The target is an Immunity protein 30 domain-containing protein from Bacilli, possibly a single domain of it, and the binder is a 93-residue minibinder. Nothing here comes from experiment: the structures and the effects on binding are all computed predictions.

Target sequence: MAKYFKRFKKSKNEKLEAVGYIRDVLDYGDEPDDKAIEIINNLAVQVTLQDDNEINESILNAMLEGSKAPDVEKSINLTPLINHLNKFNDECLSYILSMLGYSGNVKYKKIIESYKDNFKLEEDVEEALLELDYRIKKGSITRQEWRK

Starting design: MREEEKVELATAYIAFLLLQVDFEDEEDNEFIYEIFEKMRNGEPDEDDLDFLEEFLEELFEEIEDDDDEDDPDAEIIRETLRKLREILEKLRQ

In silico complex, binder last:
Amino acid sequence: MAKYFKRFKKSKNEKLEAVGYIRDVLDYGDEPDDKAIEIINNLAVQVTLQDDNEINESILNAMLEGSKAPDVEKSINLTPLINHLNKFNDECLSYILSMLGYSGNVKYKKIIESYKDNFKLEEDVEEALLELDYRIKKGSITRQEWRK
Amino acid sequence: MREEEKVELATAYIAFLLLQVDFEDEEDNEFIYEIFEKMRNGEPDEDDLDFLEEFLEELFEEIEDDDDEDDPDAEIIRETLRKLREILEKLRQ
């Protein structure tokens, strides 16, 4: 990077204020879905670059709350989170599991199940699997032409 | 997009810069934080926006002059700056 900016530790409070504002933008809900998706996808990349658990939890909280809009939750790109799962503590993983469930993507089922033996995440795993199953079923009903 | 939505989106990308970048010149850090505060409070004036646009153009010129393709984090910062410039152009049309 150029001599004028480097990746240094900015004040933790300034980073938390920045994340808080981004969350406020997502929460007020007037942004078009494509802009909300863009912001959330940028947050997914940012959380892989930060070294502080509180900042990471704040970013993941903003992503989860912002992704609850109808078409946003299935469209966000969770790949950066999936590729860096081992960096996150249990509080952060709780948010990630929720987002995997809301995604409605069956490929995440095995990832969610891999946390079944983590005592602190037991309820999060159960809730994520229930939400994932519901969303898969909802999509299957609308696409299937015959009853099961 | 409405005018207040453009201000909010521009401010969100300034917040991404606050997450991504710590400038060596502390005056630049102070300027970006000051602009962030003014914009999130809905009170930037035309001078603030002029200074921000000039600041961004100087950063783009430095990025294009530097040979730093080795740093993948630099591309993330470049994309943030690019998006912010696009939003500001639409805001000030």
């Amino acid at each position: 990077m150029a001599k004028y900016f480097k990746r240094f530790k900015k004040s933790k409070n300034e980073k938390l204020e920045a994340v808080g504002y981004i969350r406020d933008v997502l929460d007020y809900g007037d942004e078009p879905d494509d802009k909300a998706i863009e912001i959330i996808n940028n947050l997914a990349v940012q959380v892989t670059l930060q070294d502080d658990n509180e900042i990471n939890e704040s970013i993941l909280n903003a992503m989860l709350e912002g992704s609850k809009a109808p078409d946003v939750e299935k469209s966000i790109n969770l790949t950066p989170l999936i590729n860096h799962l081992n960096k996150f503590n249990d509080e952060c993983l709780s948010y990630i599991l929720s987002m995997l469930g809301y995604s409605g993507n069956v490929k995440y089922k095995k990832i969610i199940e891999s946390y079944k033996d983590n005592f602190k995440l037991e309820e999060d795993v159960e809730e994520a699997l229930l939400e994932l199953d519901y969303r898969i079923k909802k999509g299957s009903i609308t696409r299937q032409e015959w009853r099961k | 997009m409405r005018e207040e939505e453009k201000v909010e989106l521009a401010t969100a990308y300034i917040a991404f810069l606050l997450l991504q970048v710590d400038f060596e010149d502390e005056e630049d850090n102070e300027f970006i934080y000051e602009i962030f505060e003014k914009m999130r409070n809905g009170e930037p004036d035309e001078d603030d926006l002029d200074f921000l646009e000039e600041f961004l153009e100087e950063l783009f010129e430095e990025i294009e002059d530097d040979d730093d393709e080795d740093d993948p984090d630099a591309e993330i910062i470049r994309e943030t700056l690019r998006k912010l410039r696009e939003i500001l152009e639409k805001l000030r049309q």

The binder's first helix lies across the target's helices, with Leu9, Ala15, Phe16 and Leu19 facing a largely nonpolar surface that includes the target's Ala18, Val19, Ile22, Ile39 and Leu43. The loop after that helix runs alongside the target's N-terminal loop, while the binder's second and fourth helices flank the site.

Do R2E, E24R, E62Q and K83Y together improve predicted binding, or are they a liability? The binder's Arg2 and Lys83 form salt bridges with the target's Asp30 and Glu38, and its Glu24 and Glu62 touch the target's Tyr4. They are a predicted liability and are dropped. The binder shifts, Glu2 faces the like-charged Asp30, and Arg24 loses the backbone hydrogen bond to Tyr4. Tyr83 reaches the target's Ile39 and Asn42, but no edit can be blamed alone.

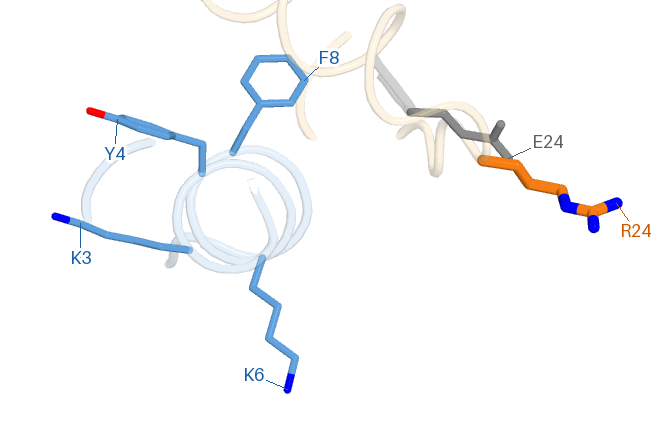
E24R near the target's Lys3, Tyr4, Lys6 and Phe8, with the old side chain gray, the new one orange and target residues blue. Dashes in these pictures mark polar contacts in a single prediction; the text goes by what most predictions agree on, which may be fewer bonds.

What affinity change is expected from M1A, Y33F, E37D and K83Y? The binder's Met1 rests on the target's Pro32 and Lys35, Tyr33 hydrogen-bonds to its Glu17, Glu37 sits near that same acid, and Lys83 pairs with its Glu38. A predicted decrease. Ala1 and Asp37 make no steady contact, Phe33 keeps only packing on the target's Glu14, and Tyr83 hydrogen-bonds to Glu38. Both rounds with Tyr83 fare worse, making it a suspect, though an unproven one.

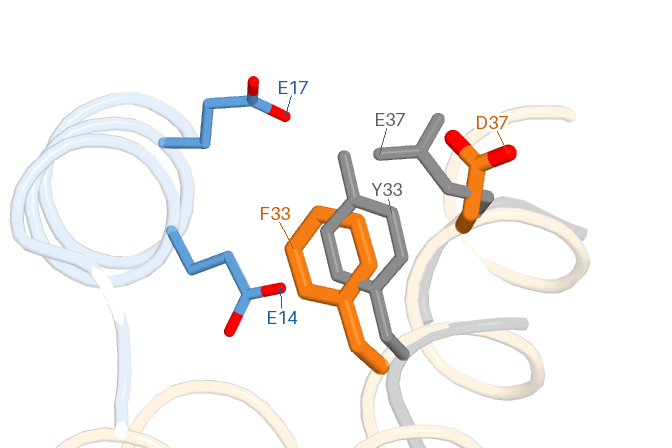
Y33F and E37D beside the target's Glu14 and Glu17.

Is E5Q, in the first helix where Glu5 lies against the target's Asp30, favourable or unfavourable for modelled binding? Favourable, by prediction, and this becomes the best design so far. Gln5 hydrogen-bonds to the backbone of Asp30. A neutral amide probably suits this acidic loop because it can donate a hydrogen bond and brings no repelling charge.

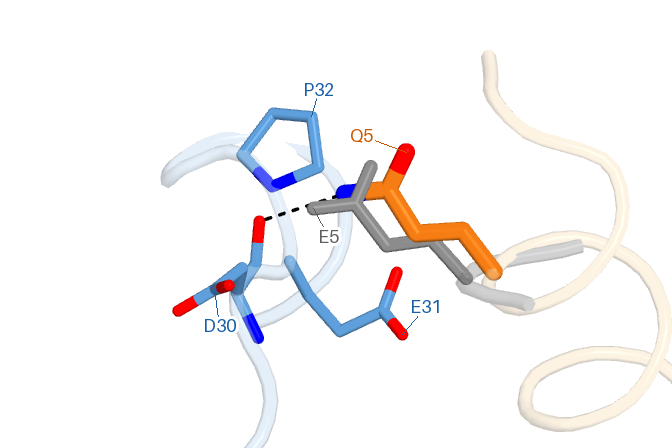
E5Q beside the target's Asp30, Glu31 and Pro32.

Would E8I, replacing a first-helix acid close to the target's Glu31, be preferred over the best design so far? No; neither is predicted to bind better, so Glu8 stays. Ile8 packs on the target's Val25 and makes a backbone hydrogen bond to its Tyr21, while the binder's Phe36 loses contacts. Removing a like charge does not always pay.

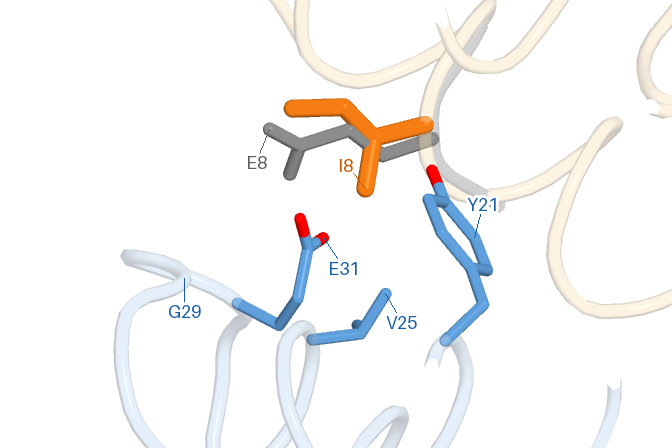
E8I among the target's Tyr21, Val25, Gly29 and Glu31.

Is a variant with L9E, F16N, Y33L and K83R predicted to bind less well? The binder's Leu9 touches the target's Glu31 and Lys35, Phe16 nestles among its Ile22, Ile39 and Leu43, and Tyr33 and Lys83 engage its Glu17 and Glu38. Yes, far less well in the prediction. No reliable binding arrangement emerges, so the new contacts are unknown. A polar asparagine in a hydrophobic patch and another acid beside Glu31 are plausible causes.

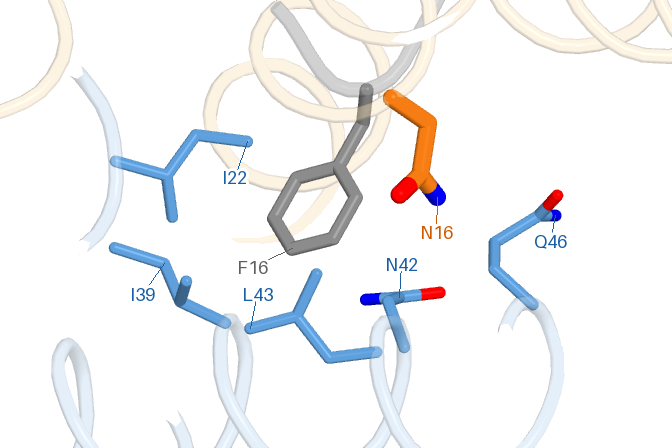
F16N with the target's Ile22, Ile39, Asn42, Leu43 and Gln46.

Is any binding benefit expected from A12V, F16L, Y33F and K83L? The binder's Ala12 only grazes the target's Tyr21 and Ile22, Phe16 occupies the hydrophobic patch, Tyr33 bonds to the target's Glu17, and Lys83 pairs with its Glu38. Yes, a predicted benefit, and all four join Gln5 in the best design so far. Val12 packs on the target's Tyr21, Val25 and Ile39, and Leu16 on its Ile22, Asn42 and Leu43. Phe33 and Leu83 give up their polar bonds but still lean on the target's Glu14 and Glu38. A larger residue at 12 with a smaller one at 16 may fit the surface more evenly, though the credit belongs to the set.

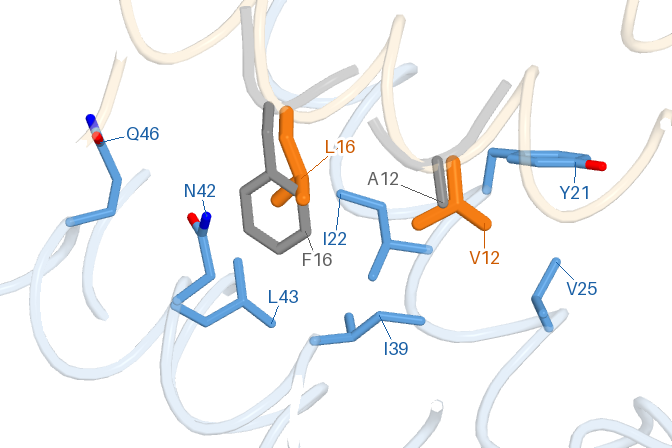
F16L and A12V against the target's Tyr21, Ile22, Val25, Ile39 and Leu43.

Do D22Q, F23M, I63P and D66E help computed binding or hurt it? The binder's Asp22 hydrogen-bonds along the target's N-terminal loop and pairs with its Lys15, Phe23 rests on its Tyr4, and Ile63 and Asp66 have no steady contact. They are predicted to hurt it badly. The binder moves, Gln22 just brushes Lys15, and Met23 leaves Tyr4. Proline may also disturb the third helix, so the lost loop contacts need not be the cause.

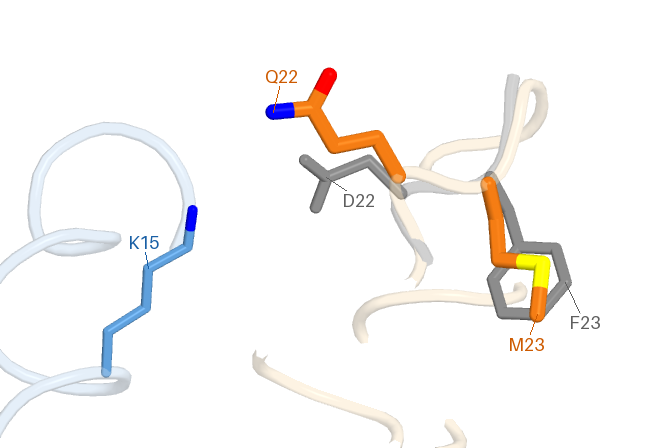
D22Q and F23M near the target's Lys15, with the old binder laid onto the new pose.

How is affinity expected to change with R2E, E8Q, F33M and R40M? The binder's Arg2 and Arg40 form salt bridges with the target's Asp30 and Glu17, while Glu8 and Phe33 touch its Val25 and Glu14. No predicted change to speak of, and the edits are set aside. Both bridges go, but Gln8, Met33 and Met40 pack on the target's Val25, Glu14 and Tyr21, respectively. These charge pairs seem dispensable.

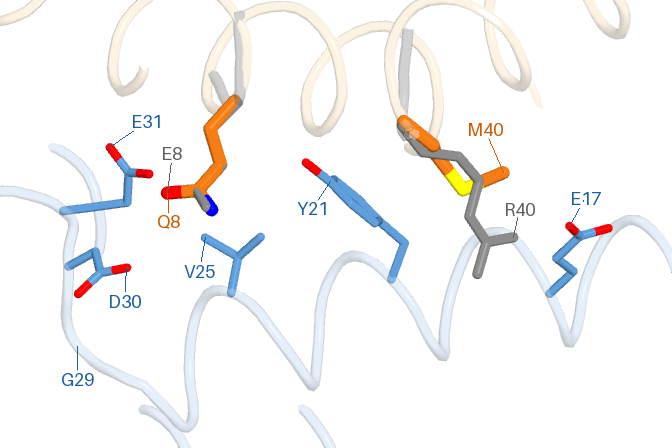
E8Q and R40M with the target's Glu17, Tyr21, Val25 and Glu31.

Is D22E, lengthening the acid that bonds to the target's loop backbone and Lys15, favourable or unfavourable? Neither; the prediction is neutral, and Asp22 stays. Glu22 merely packs on the target's Phe8, so the aspartate's elaborate network apparently contributes less than its appearance suggests.

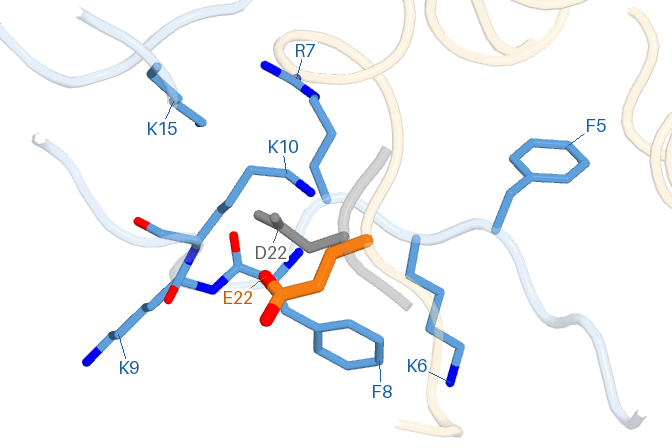
D22E beside the target's loop from Phe5 to Lys10, and Lys15.

Would Y13H, A15E, E37R and I63L make a preferable binder? The binder's Ala15 sits against the target's Ala18 and Ile22, Tyr13 skims its Glu38, Glu37 lies near its Glu17, and Ile63 makes no steady contact. No, the best design so far is predicted to bind far better. The binder shifts, with His13 hardly touching, Arg37 finding no partner and Leu63 reaching the target's Tyr4. Glu15 presses on Ala18 and Ile22, and placing a larger, charged side chain on that nonpolar spot is the likeliest cost.

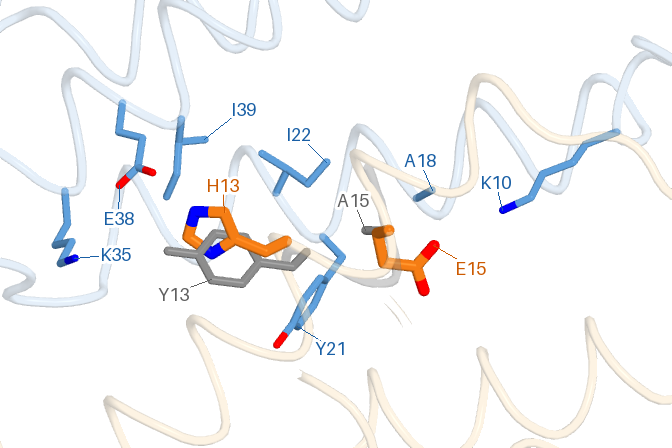
A15E and Y13H with the target's Ala18, Ile22, Lys35, Glu38 and Ile39.

Are L9F, Q20H, V21F and F33Y expected to weaken binding? The binder's Leu9 touches the target's Glu31 and Lys35, Gln20 hydrogen-bonds to its Asn42, Val21 grazes its Phe5 and Lys6, and Phe33 meets its Glu14. Yes, predicted binding is weaker. Phe9 spreads onto the target's Pro32 and Ile39, and Tyr33 regains the bond to its Glu17. However, His20 trades Asn42 for the target's Leu49, and Phe21 finds no steady hold. The contacts do not single out a cause.

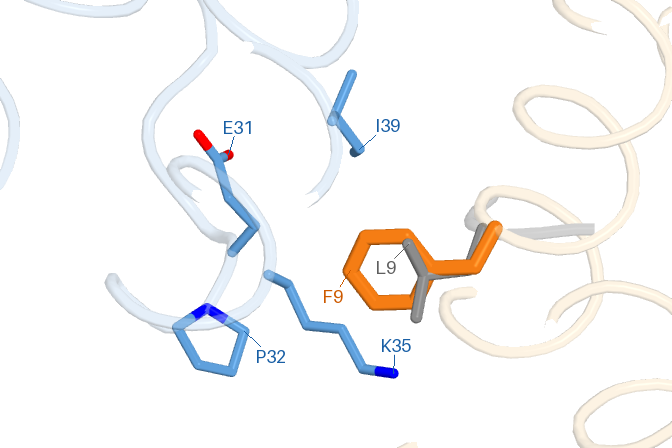
L9F against the target's Glu31, Pro32, Lys35 and Ile39.

Any modelled binding benefit from L18F, where the first helix's Leu18 rests on the target's Ala18? No predicted benefit and no harm, so leucine remains. Phe18 reaches the target's Lys10, Glu14 and Lys15, but contacts elsewhere slip, perhaps cancelling the gain.

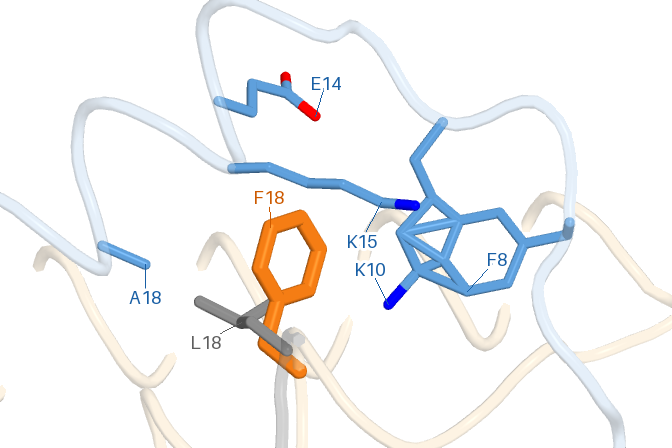
L18F among the target's Phe8, Lys10, Glu14, Lys15 and Ala18.

Are L19T, F33M, I63V and D66N an improvement or a liability? The binder's Leu19 packs on the target's Lys15, Val19 and Gln46, Phe33 touches its Glu14, and the other two have no steady partner. Neither, as modelled, and they are not kept. Thr19 hydrogen-bonds to Gln46, possibly offsetting lost packing, and Met33 keeps Glu14. Val63 and Asn66 contribute little contact.

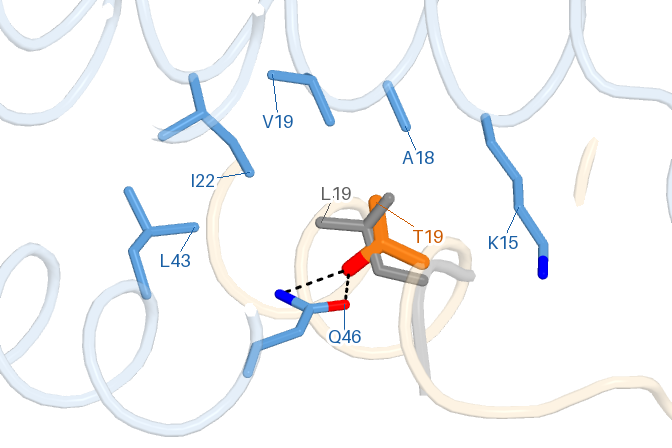
L19T with the target's Lys15, Val19, Leu43 and Gln46.

What affinity change is expected from E62S, where the third helix's Glu62 touches the target's Met1? Essentially none is predicted, and Glu62 stays. Ser62 touches the target's Tyr4 instead, suggesting a peripheral position with little preference.

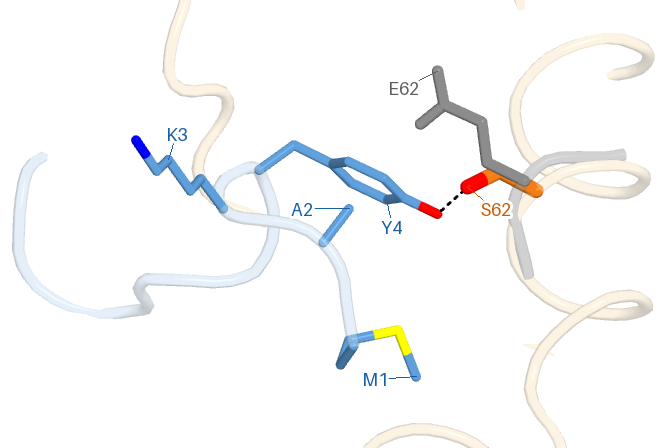
E62S near the target's Met1, Ala2, Lys3 and Tyr4.

Does D22S, shortening the residue that ties the target's loop and Lys15 to the binder, favour computed binding? It looks neutral in the prediction and is not adopted. Ser22 loses the salt bridge but keeps hydrogen bonds to the backbone of the target's Phe5 and Lys9. Charge appears optional here.

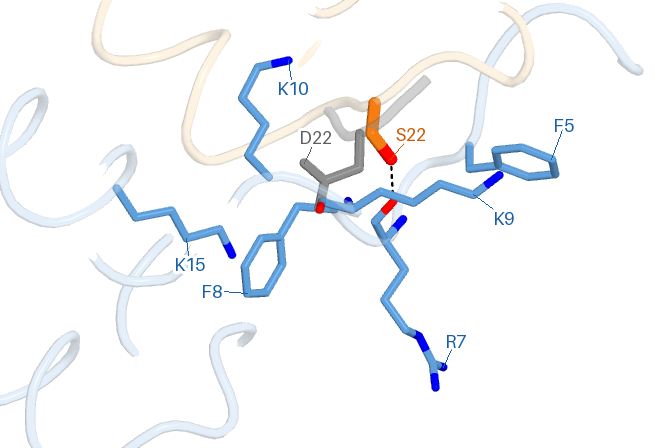
D22S beside the target's Phe5, Phe8, Lys9, Lys10 and Lys15.

Would N29Y, at a second-helix position that only grazes the target's Lys10, be preferred? No; the two are expected to bind about equally, and Asn29 stays. Tyr29 packs on the target's Phe8, Ser11 and Glu14, while the binder's Arg40 loses its bridge to the target's Glu17. Extra contact at this edge seems to buy little.

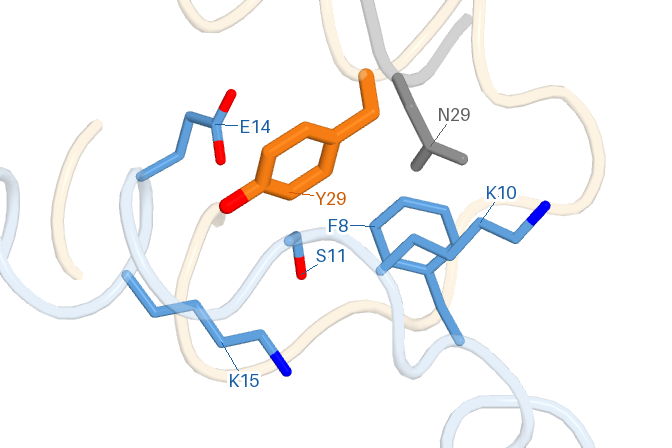
N29Y near the target's Phe8, Lys10, Ser11 and Glu14.

Is a variant with D22N, E24Q, E62Q and A74I expected to bind less well? The binder's Asp22 holds the target's loop, Glu24 has no steady contact, Glu62 touches the target's Met1, and Ala74 skims its Tyr4 and Lys6. No, it is predicted to bind about as well, and the edits are not kept. Asn22 and Gln24 pair backbone to backbone with the target's Lys6 and Tyr4, while Gln62 and Ile74 touch only lightly. The loop seems to accept several arrangements.

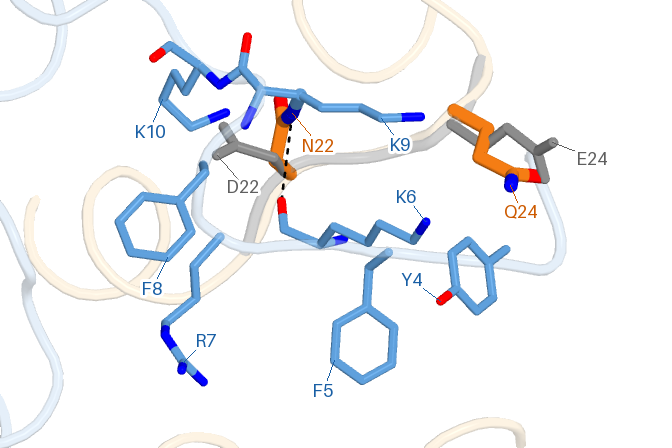
D22N and E24Q along the target's loop from Tyr4 to Lys10.

The best design overall carries E5Q, A12V, F16L, Y33F and K83L. It is predicted to bind far better than the starting design, with a confidently modelled interface.

Final design: MREEQKVELATVYIALLLLQVDFEDEEDNEFIFEIFEKMRNGEPDEDDLDFLEEFLEELFEEIEDDDDEDDPDAEIIRETLRLLREILEKLRQ

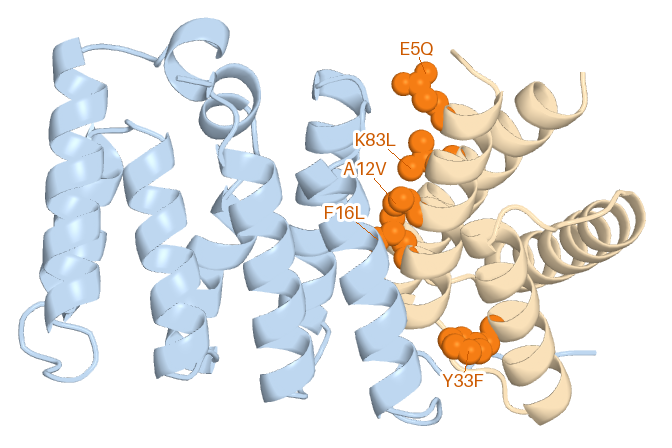
The whole final complex, with the target pale blue, the binder pale orange and side chains that differ from the start as orange spheres.

For this target, the predictions favour an interface carried by the binder's first helix: valine at 12, alanine at 15 and leucine at 16 against the target's Ala18, Tyr21, Ile22, Val25, Ile39 and Leu43. They also favour a neutral hydrogen-bond donor at 5 beside the target's Asp30, the only gain traced to a single edit. Leu9, Phe33 and Leu83 supply nonpolar packing around this centre, with methionine also tolerated at 33.

Binder position 22 accepts aspartate, glutamate, serine or asparagine, and neither outlying salt bridges nor added rings at 18 and 29 bring a clear predicted advantage. The things to avoid, each seen only alongside other edits, are charge at 9 or 15, a polar residue at 16, tyrosine at 83 and proline in the third helix.